Engineer: The target is a PE family protein from Actinophytocola: MTTPAPGFAVEVGELERHAAELPQVAAAMRKPLSILREHTASPRPQEVAAVSAVEHEYGTFTEDLANRQSRAADLVDATALALHDIAQVYRRVDGQG

The starting minibinder is: MSNKEELKKLVKDFGKLKKKMKIKQKETEKLVERLAAGEVDDKLIDEIKDSVDEQEEDTKELVKLMKKIYKQIEKVEKDS

Modelled complex:
């Protein structure tokens, strides 16, 4: 455990707290993708005729959504790791004022 | 504005964006749950598309803020 410094330790500590919370944000970003994937794996053919134009757009929409949000969630996770590492390095240097 | 004051501002902005993104994802989840429950509606699909677009842009901004914070911490470290 590192001891916070009076210099900028508050800012670094807050940053570390935000970094620790980012995986929850990434998980929340992935939750809608999970719901859509589960829904797609259980086809609902009874709506095909009434929603043919929407069904075509739905398939394209689902794939595009999954790819974009997965990449975004991965970036949020990567940001969390980067900020955690940054905060750890700088926390130890600013131990005393 | 001092380097420490600028760092404080960047960290505050990061926290605000994080909170916005968390709230937005809860909203997106509710929209997707309606679609999964069988509410097939063009306006709902457009709302989901808009929500994903916004979240993608917010994620890009989050990364930019992280990079700015990294640079700003280096400035503060160099001053101490």

Analyst: Every structure and outcome here is a computed prediction, not a measurement.

Engineer: I'm tempted to drop the binder mutation V to K at position 32. Would I miss a better binder?

Analyst: No, predicted binding declines. V32, in the binder's first helix, sits against target P32, I35 and L36. Lysine loses L36, and its charge probably suits this nonpolar patch poorly.

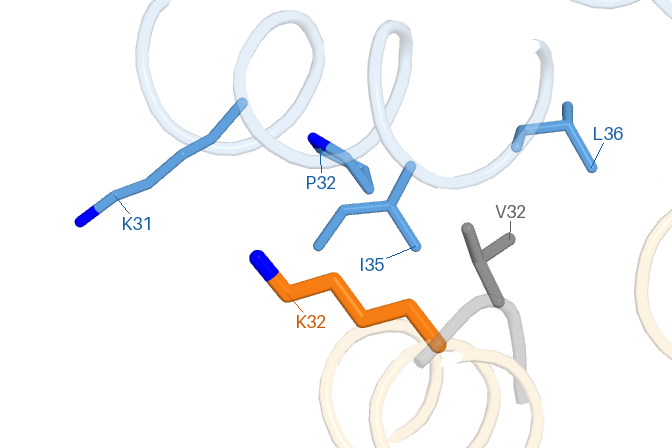
V to K at position 32 near target P32, I35 and L36, with the old side chain gray, the new orange and target residues blue. Here and below, any dashes link polar atoms that lie close in one sampled model; the discussion ignores those that don't recur across predictions.

Engineer: Is binding preserved, improved or reduced with K to E at position 4, K to F at 18 and V to I at 52?

Analyst: Reduced, in the prediction. Binder residue 4 shifts from target G7 to F8. Phenylalanine at 18 reaches target V25 but gives up lysine's hydrogen bond to H18 and salt bridge to E21. In the second helix, I52 keeps target L65 but loses R68 and Q69. The blame can't be apportioned.

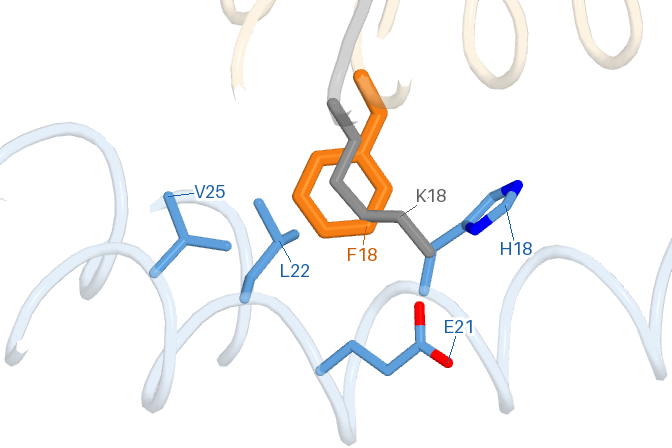
K to F at position 18 beside target H18, E21, L22 and V25.

Engineer: Do F to Y at position 14, K to Y at 18 and K to R at 49 raise, lower or preserve binding?

Analyst: They lower predicted binding sharply, leaving no reliable binding arrangement. In the incumbent, binder F14 meets target H18, L22, T79 and L83, while K49 rests on target F61. Burying a hydroxyl at 14 could be costly, but the cause is unresolved.

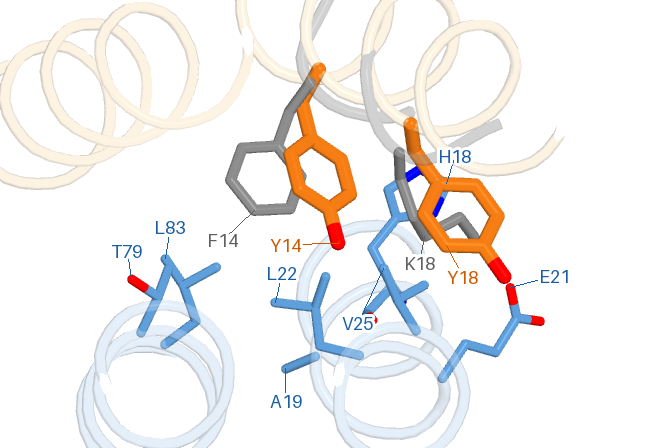
K to Y at position 18 and F to Y at 14, laid onto the earlier pose near target H18, E21, L22 and L83.

Engineer: Quick check on Q to M at position 25: gain, loss or wash?

Analyst: A large predicted loss. Binder Q25 lies against target A28 and M29. With methionine the binder shifts, and this residue meets target L65 and R68 instead. Glutamine's polar tip may help set the alignment.

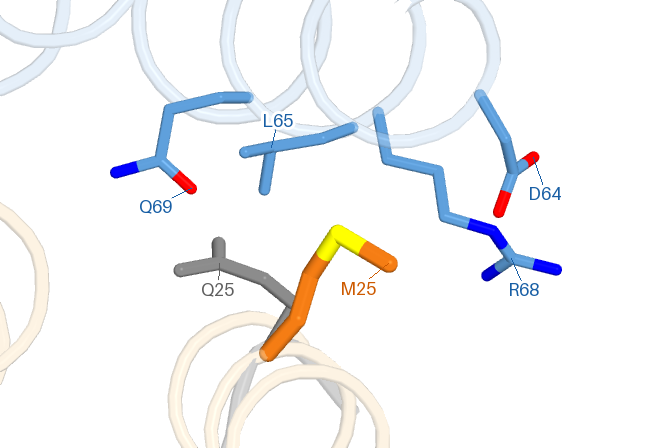
Q to M at position 25 near target L65 and R68, with the old binder laid onto the new pose.

Engineer: What does D to I at position 42 do to affinity?

Analyst: It greatly reduces predicted affinity. Neither side chain, early in the binder's second helix, touches the target consistently. Yet the binder moves, losing contacts with target K31 and H39. Local contacts don't explain why.

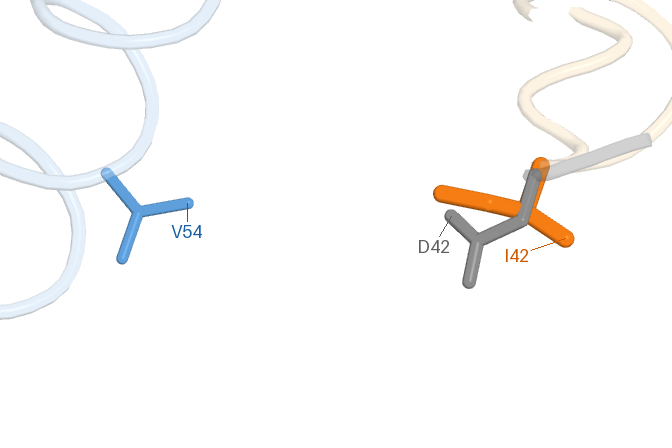
D to I at position 42, shown with target V54.

Engineer: Would dropping M to V at position 66 mean missing a better binder?

Analyst: No, it's predicted to bind about the same. Both side chains reach from the binder's second helix to target T79 and L83, so methionine's length seems unnecessary.

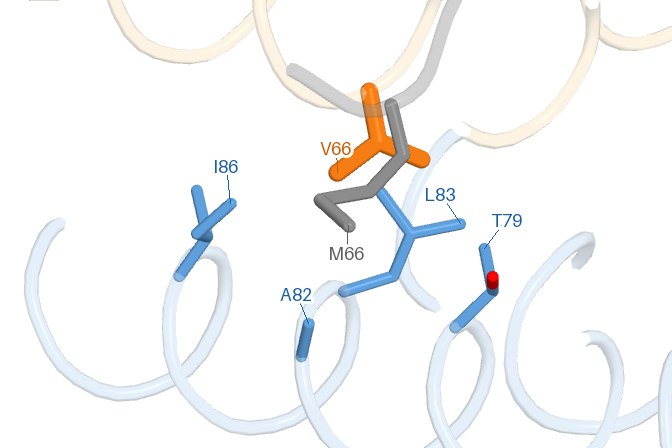
M to V at position 66 beside target T79 and L83.

Engineer: Is binding preserved, improved or reduced following K to A at position 18?

Analyst: Preserved, as modelled. Alanine forfeits the bonds to target H18 and E21 and only grazes L22 and V25, while binder M21 picks up target V25. Those polar bonds apparently add little overall, perhaps because water competes for them.

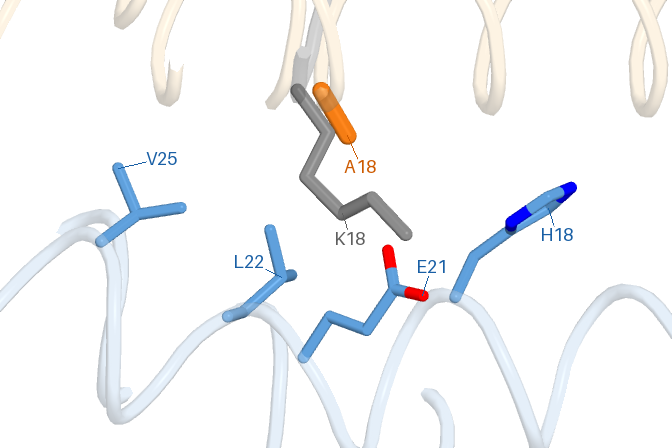
K to A at position 18 near target H18, E21, L22 and V25.

Engineer: Tell me whether I to R at position 69 raises, lowers or preserves binding.

Analyst: It lowers predicted binding substantially. Binder I69 nestles against target L15, whereas arginine hydrogen-bonds to target Y90. Binder F14 also loses target H18 and L22, and binder V76 loses F8. One new bond seems poor compensation for disturbed hydrophobic packing.

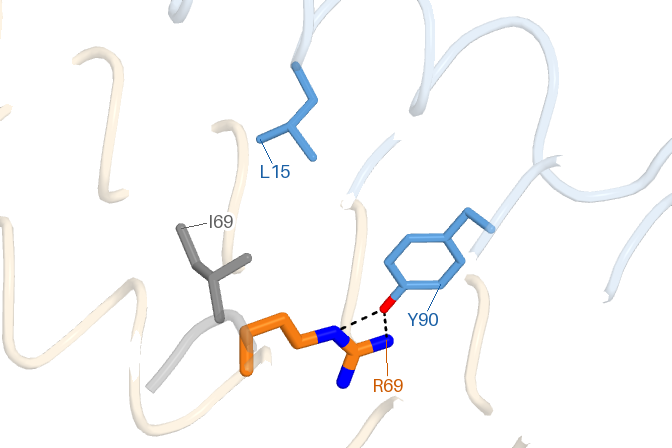
I to R at position 69 with target L15 and Y90.

Engineer: K to R at position 4: gain, loss or wash?

Analyst: A predicted gain, making this the incumbent. Near the binder's N-terminus, lysine merely touches target G7. Arginine hydrogen-bonds to that glycine's backbone and forms a salt bridge with target E11. Its broad guanidinium group can engage both, which plausibly explains the gain.

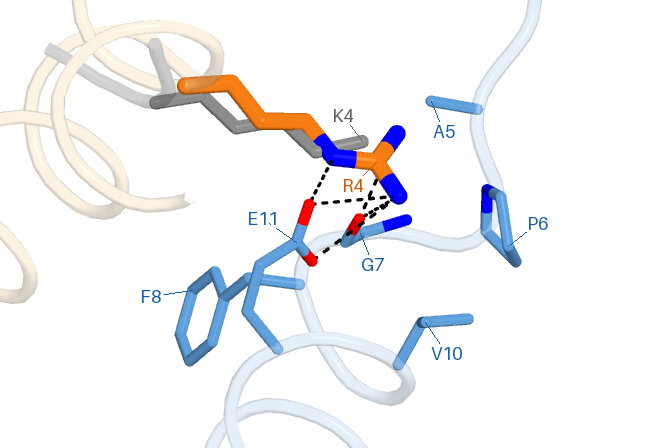
K to R at position 4 beside target G7 and E11.

Engineer: What do V to I at position 32, T to S at 59 and V to F at 76 do to affinity?

Analyst: They leave predicted affinity about level. Binder I32 keeps target P32 and L36 but loses I35. S59 retains target A72 and L75, adding a hydrogen bond to the A72 backbone. F76 touches target F8, as valine does. The same surfaces stay largely covered, and the incumbent stands.

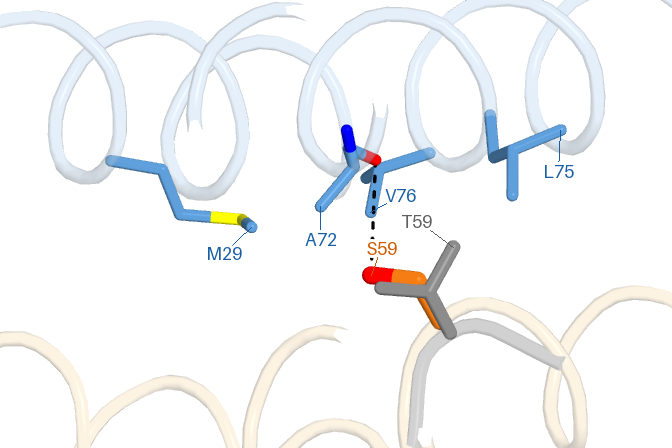
T to S at position 59 beside target A72 and L75.

Engineer: I'm inclined to drop D to L at position 53 with E to G at 77. Would I miss an improvement?

Analyst: No, modelled binding falls. Binder L53 still touches target R68 but cannot keep aspartate's salt bridge. G77 loses contact with target Y90 and scarcely brushes F8, and glycine may also loosen the helix. Either mutation could be responsible.

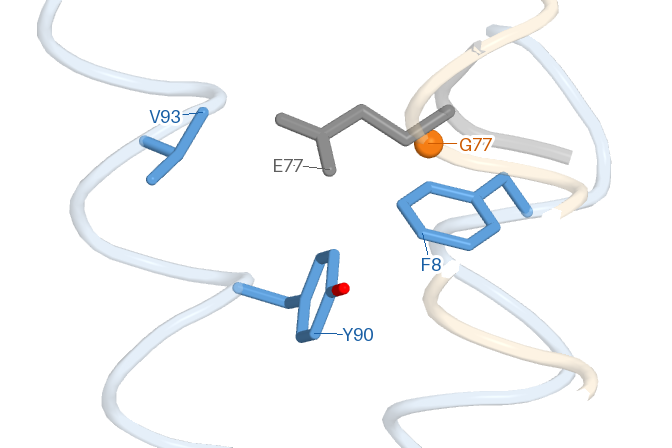
E to G at position 77 near target F8, Y90 and V93.

Engineer: Is binding preserved, improved or reduced with L to Y at position 62?

Analyst: Reduced, by prediction. Binder L62 touches target V76. With tyrosine the binder docks differently, placing the ring against target L36, Y58 and F61. It may be too bulky for the original site.

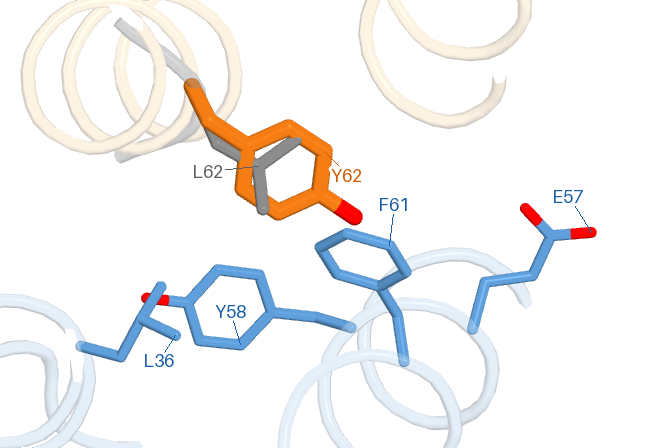
L to Y at position 62 near target L36, Y58 and F61, with the old binder laid onto the new pose.

Engineer: Do M to A at position 66 and Y to R at 70 raise, lower or preserve binding?

Analyst: They raise predicted binding, and both join R4 in the incumbent. Binder A66 keeps target L83 but releases T79. R70 lies on target I86 as tyrosine does, and binder L7 regains target F8. These contacts don't clearly explain the gain, and neither mutation can be credited alone.

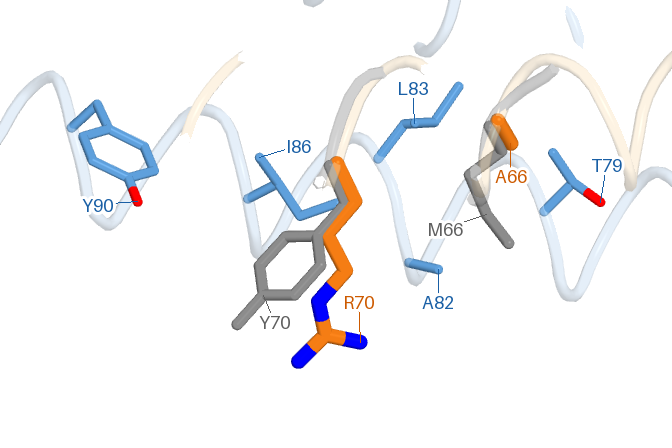
M to A at position 66 and Y to R at 70 near target T79, L83 and I86.

Engineer: R to K at position 4 with A to E at 36: gain, loss or wash?

Analyst: A predicted wash, so the incumbent stays. Binder K4 touches target G7, F8 and E11 without arginine's hydrogen bond or salt bridge. E36 trades target H39 for I35. Arginine's earlier advantage may depend on context, or be offset here by other changes.

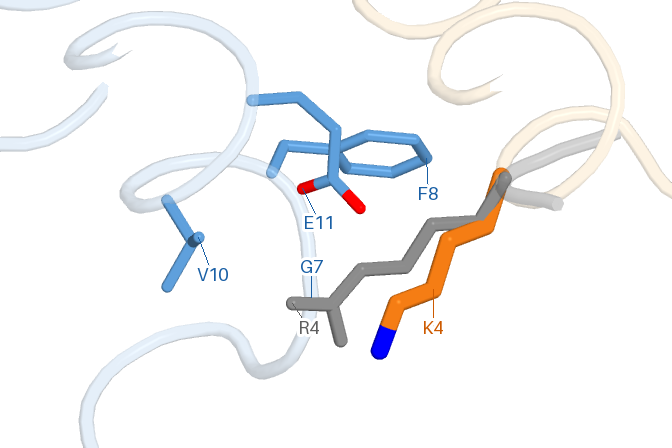
R to K at position 4 beside target G7, F8 and E11.

Engineer: What happens to affinity with L to V at position 35 and I to W at 45?

Analyst: Little changes in the prediction. Binder V35 leaves target Y58 for L36 and H39, making a backbone hydrogen bond to the latter. W45 extends isoleucine's contact with target F61 to L36 and Y58. The large ring may simply cover what the shorter valine vacates. Neither carries forward.

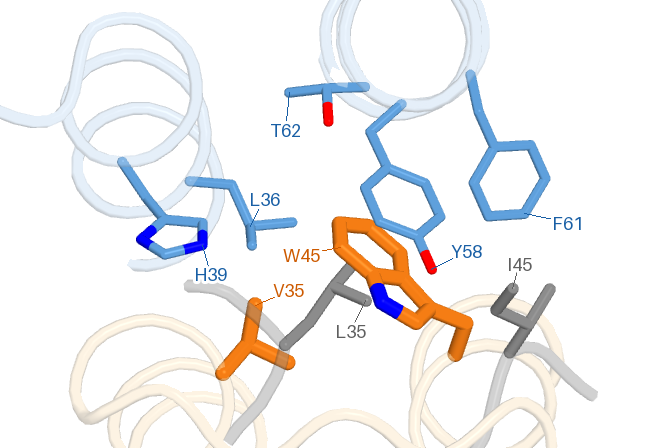
L to V at position 35 and I to W at 45 near target L36, H39, Y58 and F61.

Engineer: If I drop K to I at position 18, am I missing a better binder?

Analyst: No, expected binding is similar. Isoleucine keeps contact with target H18, E21 and L22 without the polar bonds, and binder K22 takes over the salt bridge to E21. As with alanine, lysine appears dispensable, though the incumbent retains it.

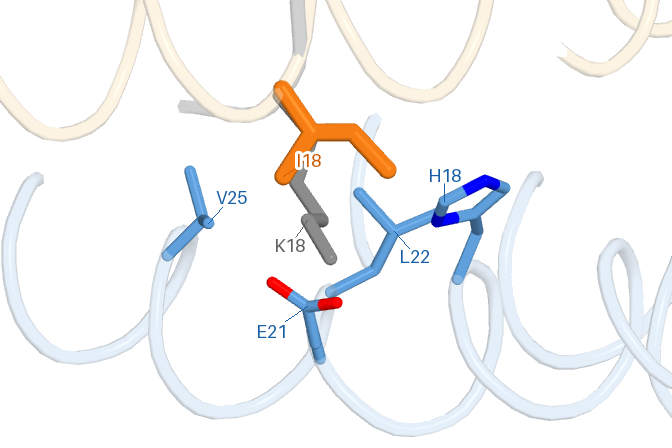
K to I at position 18 beside target H18, E21 and L22.

Engineer: Is binding preserved, improved or reduced with F to L at position 14, Q to H at 72 and I to A at 73?

Analyst: Improved, in the prediction, and all three carry forward. Binder L14 keeps target H18 and L83 but releases L22 and T79. H72 packs against and hydrogen-bonds to target Y90, whereas glutamine has no lasting contact. A73 swaps target F8 for V89 and adds a backbone hydrogen bond to Y90. Binder L7 also reaches that tyrosine, though binder E77 leaves it and R4 loses its bond to target G7. A better fit around Y90 is plausible, but no mutation is isolated.

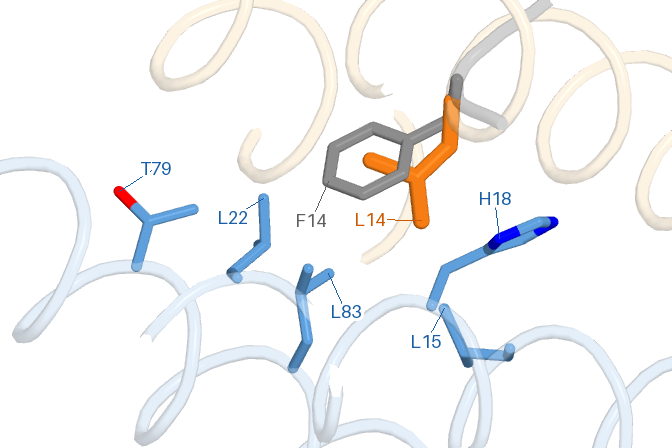
F to L at position 14 near target H18, L22, T79 and L83.

Engineer: Which design is best overall, and what does this target want?

Analyst: That last design, predicted with a confident interface to bind far better than the start. It carries R4, L14, A66, R70, H72 and A73: MSNREELKKLVKDLGKLKKKMKIKQKETEKLVERLAAGEVDDKLIDEIKDSVDEQEEDTKELVKLAKKIRKHAEKVEKDS

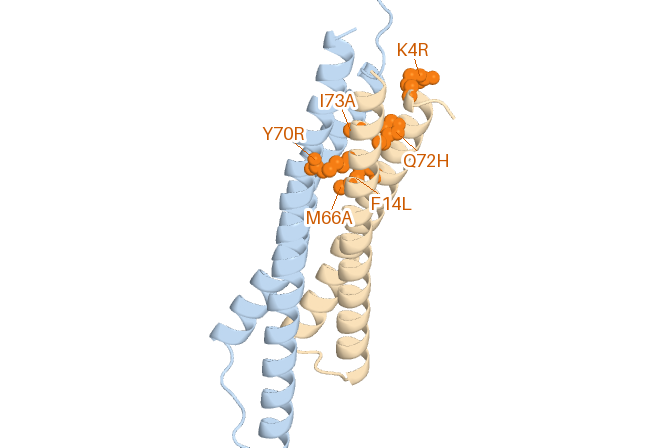
The final complex, with the target pale blue, the binder pale orange and side chains differing from the start as orange spheres.

The predictions favor two helices presenting modest nonpolar side chains: binder L14 and A66 toward target L83, V32 toward P32, I35 and L36, L62 toward V76, and I69 toward L15. Around these, they favor binder R4 pairing with target E11 and, as part of a combined change, H72 and A73 at target Y90. Binder D53 and E56 complement target R68, though their individual value is untested.

Binder position 18 tolerates alanine or isoleucine, and 66 tolerates valine. The predictions disfavor positive charge at binder positions 32 and 69, tyrosine at 62, and replacing Q25 with methionine or D42 with isoleucine, even though D42 makes no steady target contact.